A minibinder against a DUF4303 domain-containing protein from Sphingomonas

Sequence of the target, a DUF4303 domain-containing protein: MDWDAIENELIQDVRQAFDHLQILTVHEQLYALCLSVSENGMGIGLNANTDSFLNQKLSEERAIEEITLQDESYFRWSSAEWRFEGVGDEFFQTLNNALTEVLLRGEQQEPSFEKLIDAMIEALRHLRDARGHALKGVTLFVTITDSDEAEAIENRSAADLNAPDVAQAFISRFG

Sequence of the starting binder: EIIEFNKVILILNGEEMEFEDVELEVEGLEVTFSDEKLNELYNELYESGRLTYVEAEAEEDGEMVLTIEAEEN

All structures and binding outcomes described here were predicted by computation, and none was measured in an experiment.

The first mutant, Y53S+V54H, was predicted to weaken binding. Binder Tyr53 had rested against target His133, a contact the short serine did not keep. Next along the strand, His54 lay against target Gln22 and Ile23 as valine had, and still hydrogen-bonded to Gln22. The missing aromatic contact may have been the cost, but the edits were not separated. The starting design remained the template.

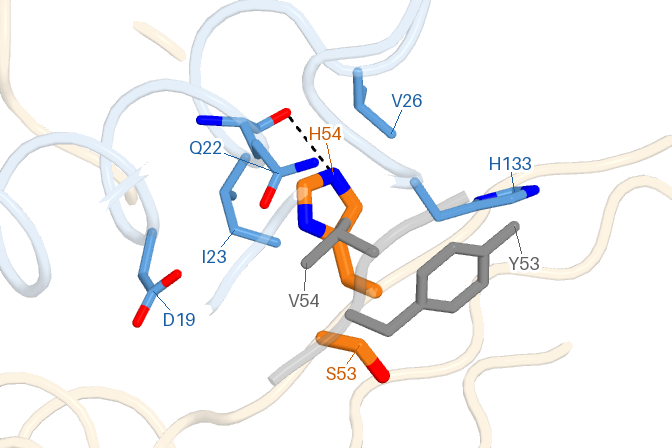
Y53S+V54H near target Gln22, Ile23 and His133, with old side chains in gray, new ones in orange and target residues in blue. In every panel, a dashed line is a polar contact in that particular model; only those that persist from model to model count as bonds in the text.

L29S+L51F was predicted to weaken binding greatly, and no reliable bound arrangement emerged. In the template, Leu29 reached from a loop to target Phe84, Val87 and Glu90, while Leu51 sat against target Asp19. Serine offers little to such a largely nonpolar patch, and phenylalanine may have been too bulky at position 51. Either could have been responsible.

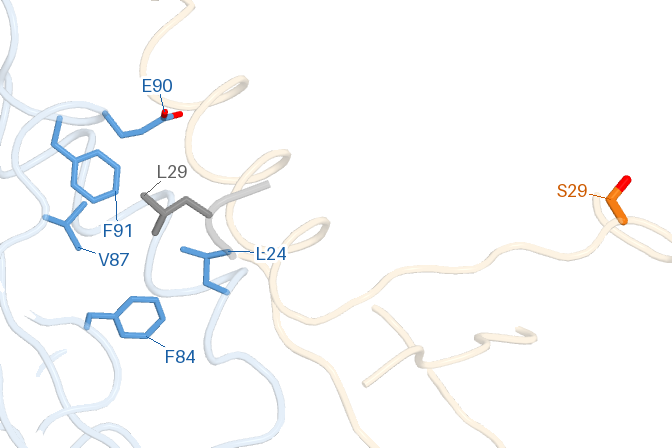
L29S, overlaid on the template's pose, near target Phe84, Val87 and Glu90.

With Y46R, modelled binding weakened. The tyrosine, on the binder's helix, had lain against target Gln16 and His20. Arginine touched target Phe91 instead, and binder Val31 and Tyr42 also lost their packing against His20. The flat ring probably supported a snug fit around that histidine which a flexible, charged chain could not.

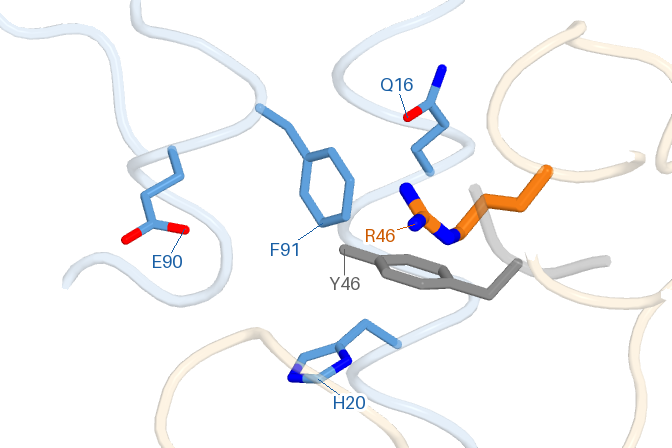
Y46R near target Gln16, His20 and Phe91.

Y42F+G49A was also predicted to weaken binding. Binder Tyr42 had hydrogen-bonded to target His20 and touched both it and Ile23. Phenylalanine, lacking the hydroxyl, kept only Ile23, and binder Leu29 and Val31 lost contact with His20 too. Alanine at 49 merely grazed target Gln16, as glycine had. The losses around His20 suggest the hydroxyl mattered, though an effect of alanine on the loop could not be excluded.

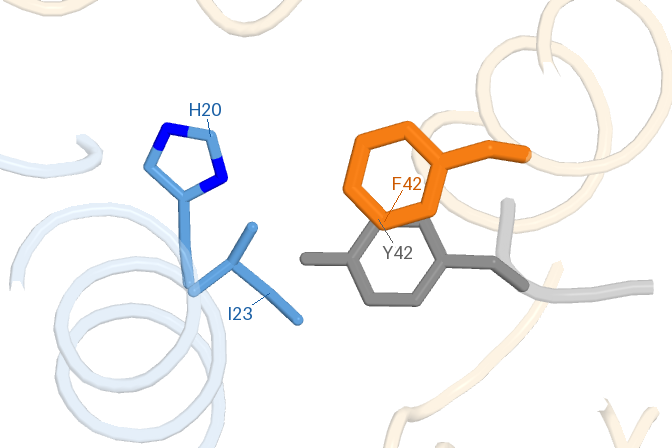
Y42F near target His20 and Ile23.

A large predicted weakening followed V31E+V54S, which could not be placed on the target with confidence. Binder Val31 had nestled against target His20, Ile23 and Leu24, and Val54 against Gln22 and Ile23. Burying a carboxylate among nonpolar groups is costly, and serine supplies less packing surface than valine, so both edits may have contributed.

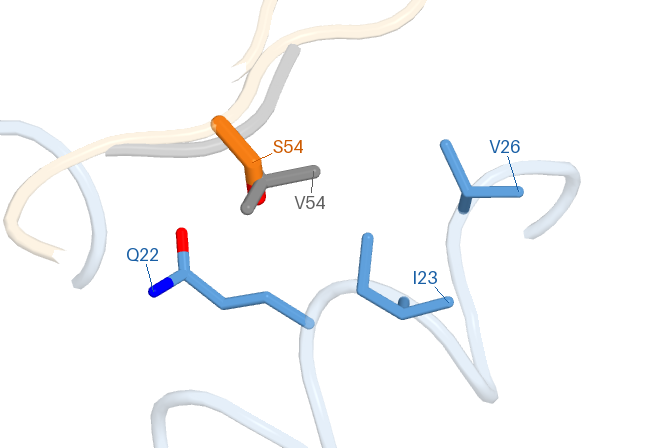
V54S, overlaid on the template's pose, near target Gln22 and Ile23.

E47S+V54L was predicted to strengthen binding and became the template. Binder Ser47 gave up the backbone hydrogen bond that glutamate had made to target Gln16. Leu54 kept its backbone bond to target Gln22 and packed against that residue and Asp19, in place of Ile23. The binder shifted, bringing its Ile3 onto target Ile23 and its Leu29 onto target Phe91, while the backbone bond to target His20 passed from Leu29 to Gly28. Leucine's longer reach is a plausible explanation, but neither edit was tried alone.

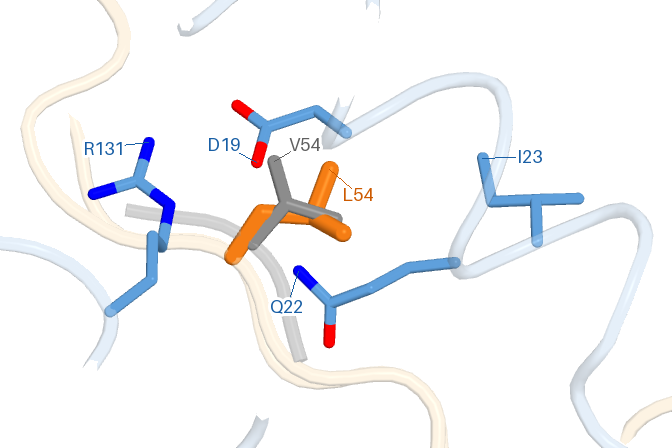
V54L near target Asp19, Gln22 and Ile23, with the earlier binder overlaid on the new pose.

Y53T weakened binding in the prediction. In this template, Tyr53 only brushed target Ala130, Arg131 and His133, and threonine made no lasting contact. As with serine earlier, a short side chain seemed unable to reach this edge of the site, although such light contacts explain the result only in part.

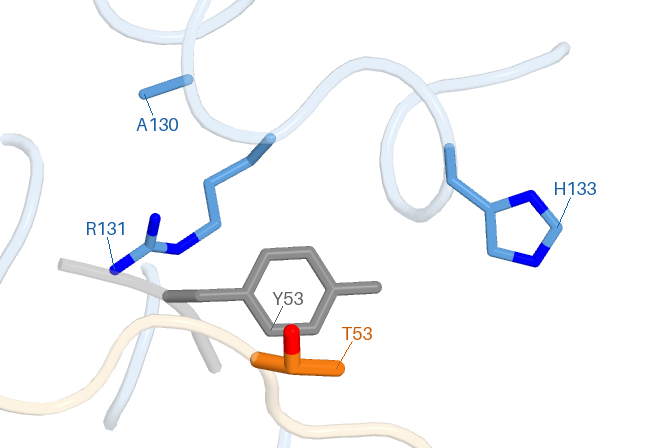
Y53T near target Ala130, Arg131 and His133.

For G49L, the calculation indicated much weaker binding and gave no dependable complex. Binder Gly49 had been only just in touch with target Gln12 and Gln16. A branched, nonpolar side chain may have crowded these polar residues or distorted the loop.

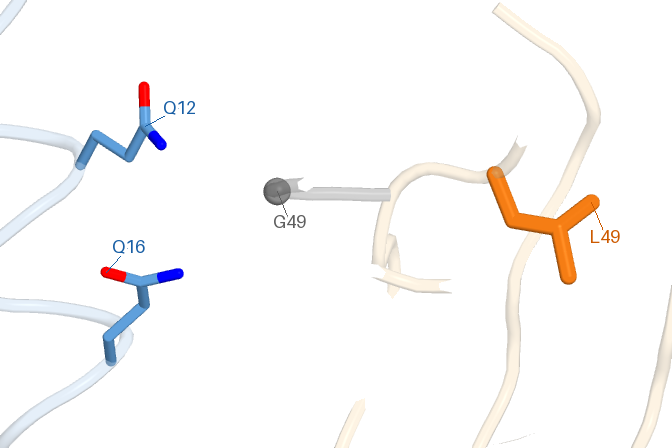
G49L, overlaid on the template's pose, near target Gln12 and Gln16.

V26I left predicted binding essentially unchanged. Binder Val26 had touched target His20 and Leu24, and isoleucine kept only Leu24. The binder shifted so that its Leu29 and Val31 engaged His20, while other contacts lapsed. The extra carbon seemed to exchange contacts without net benefit, and the template kept valine.

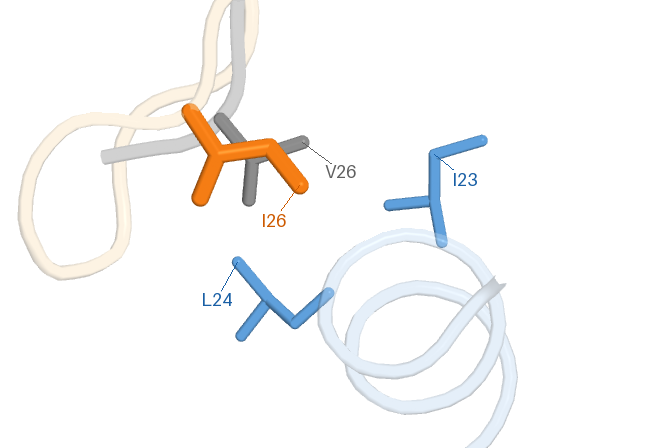
V26I near target Ile23 and Leu24, with the template overlaid on the new pose.

A56F was predicted to weaken binding sharply. The small Ala56 had fitted against target Gln22 and Val26, with its backbone hydrogen-bonded to Gln22. Phenylalanine retained only the Val26 contact, and the binder moved, losing its packing on target Leu24 through its own Val26. The ring probably held the strand too far from the target helix for the backbone bond to form.

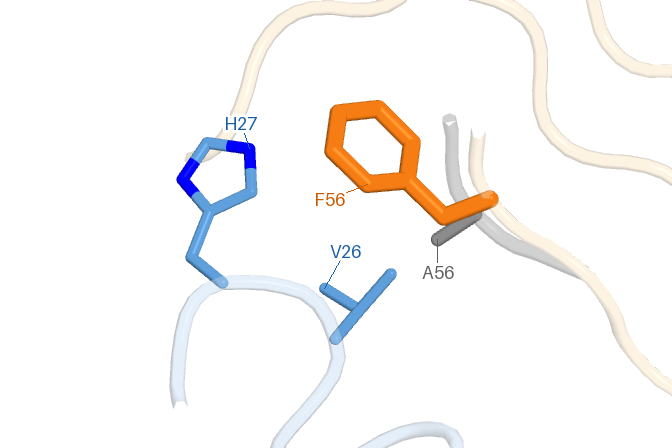
A56F near target Val26 and His27, with the template overlaid on the new pose.

G49N was predicted to strengthen binding and was carried forward. Where glycine had scarcely reached the target, asparagine settled against target Gln12, and modelling of the later template showed it hydrogen-bonded to Gln12 and Gln16. Unlike leucine, it offers an amide that can pair with glutamines, and it readily adopts the backbone angles of tight turns. Either property could explain the difference.

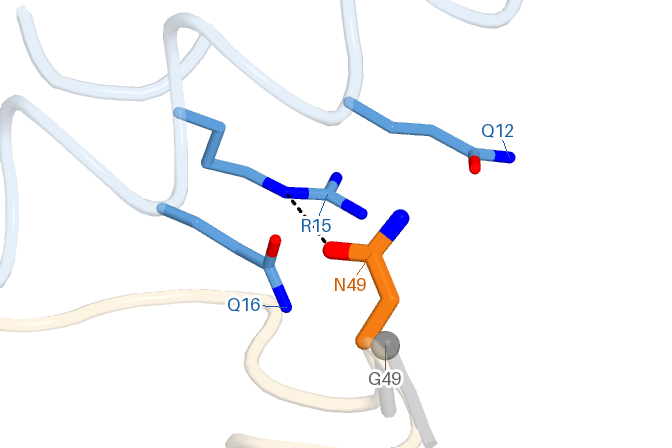
G49N near target Gln12, Arg15 and Gln16.

E63T strengthened computed binding as well, and joined the template. Neither side chain at binder position 63 made a stable contact with the target. Elsewhere, binder Glu1 gained a salt bridge to target Arg83, and Leu29 recovered target Phe84 and its backbone bond to His20, while some other contacts were lost. The effect was presumably indirect, perhaps through threonine's preference for strands or the removal of a negative charge facing an acidic protein.

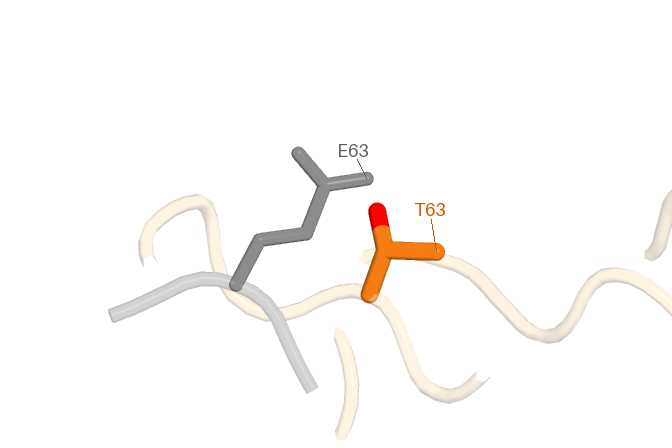
E63T, with the earlier binder overlaid on the new pose and no target residue close enough to be drawn.

L54R brought a steep drop in predicted binding. Binder Leu54 had by then been packing against target Asp19, Gln22 and Ile23, with a backbone bond to Gln22. Arginine stayed against Asp19 and hydrogen-bonded to target Gln16, but let go of Gln22 and Ile23. Packing on target Phe84, Leu24 and His20 suffered too. A new polar bond apparently could not replace a compact nonpolar side chain seated on the helix.

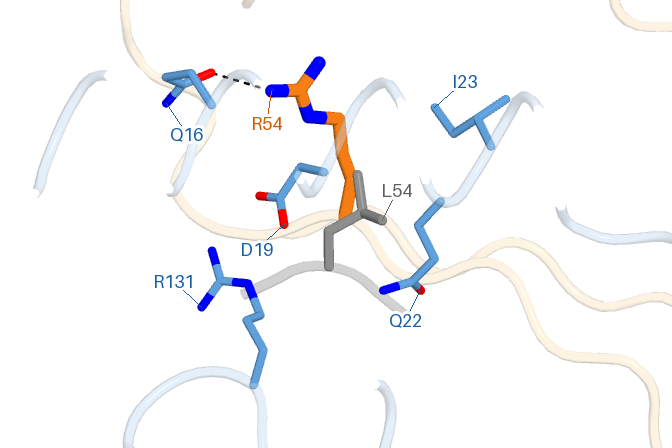
L54R near target Gln16, Asp19, Gln22 and Ile23.

L29Y+N49G was predicted to strengthen binding, and both edits entered the template. Binder Tyr29 kept leucine's backbone bond to target His20 and its packing on Phe84 and Val87. It gave up target Ala17, Leu21 and Phe91, but reached Glu90 and hydrogen-bonded to the backbone of Glu85. Restoring glycine at 49 removed the bonds to target Gln12 and Gln16. Because asparagine had earlier been favored over glycine, tyrosine was the likelier source of the gain, though it was not tested alone.

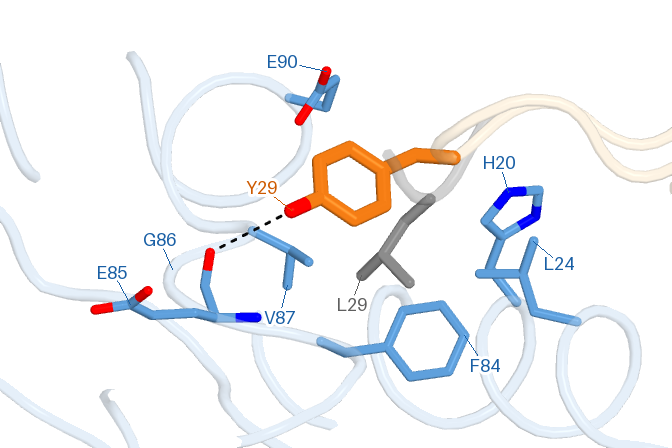
L29Y near target His20, Phe84, Glu85, Val87 and Glu90.

With E1K+E55S, binding was predicted to weaken substantially. Binder Glu1 had formed a salt bridge with target Arg83 and a hydrogen bond with His27. Lysine bonded to the backbone of target Leu24 instead and put a positive charge beside the arginine. Ser55 still touched target His133 but lacked glutamate's hydrogen bond to it. Repulsion and the lost bonds probably both counted, in unknown proportions.

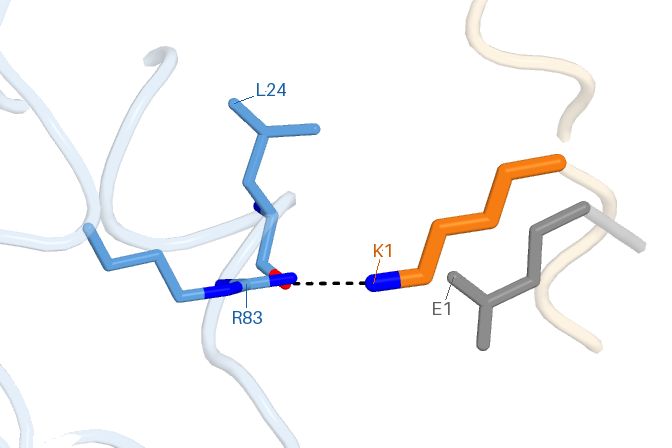
E1K near target Leu24 and Arg83, with the template overlaid on the new pose.

Y53R+E55N was likewise expected to make binding far weaker. Binder Tyr53 had leaned on target Arg131, and Glu55 had bonded to target His133. Neither replacement held a contact, and binder Ala56 and Ala58 lost their hold on target Gln22 and Val26, respectively. This strand appeared to have loosened, perhaps because arginine was unwelcome near Arg131 or because asparagine was too short for His133.

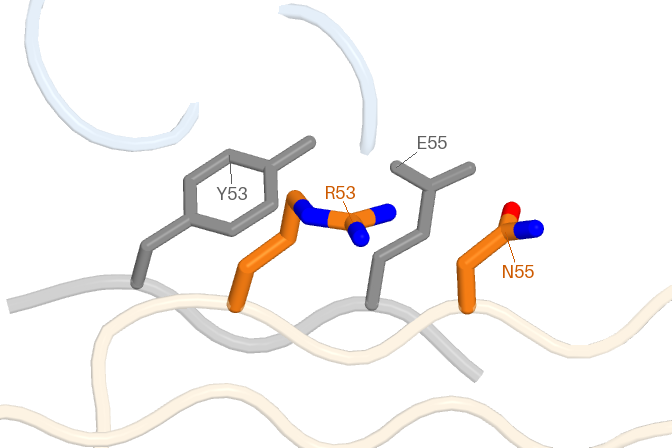
Y53R+E55N, with the template overlaid on the new pose and no target residue close enough to be drawn.

The best design was therefore the template reached with L29Y+N49G, which differed from the start by L29Y+E47S+V54L+E63T. It was predicted to bind far more strongly than the starting binder, and its interface was modelled with confidence.

Its sequence: EIIEFNKVILILNGEEMEFEDVELEVEGYEVTFSDEKLNELYNELYSSGRLTYLEAEAEEDGTMVLTIEAEEN

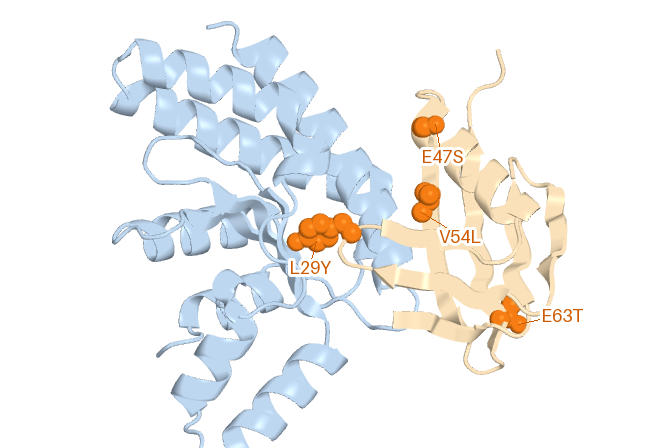
The final complex, with the target in pale blue, the binder in pale orange and side chains that differ from the start as orange spheres.

Overall, the predictions favored a binder that covered the target helix bearing His20, Gln22, Ile23 and Leu24 with nonpolar and aromatic side chains. On the binder, that meant valine at 31, valine or isoleucine at 26, tyrosines at 42 and 46, and leucine at 54. Alanine at 56 kept the strand close enough for its backbone to bond to target Gln22. Binder position 29 favored a large side chain against target Phe84 and Val87, with tyrosine also able to bond to the backbone of Glu85.

At the edges, the predictions favored binder Glu1 opposite target Arg83, Tyr53 against Arg131 and Glu55 against His133, although the glutamates were changed only together. Threonine at 63 helped without touching the target, and position 49 suited glycine or asparagine. The changes to avoid were arginine at 46 or 54, bulky nonpolar groups at 49 or 56, and a short side chain at 53. Paired edits also argued against a charge at 31 and a positive charge facing either target arginine.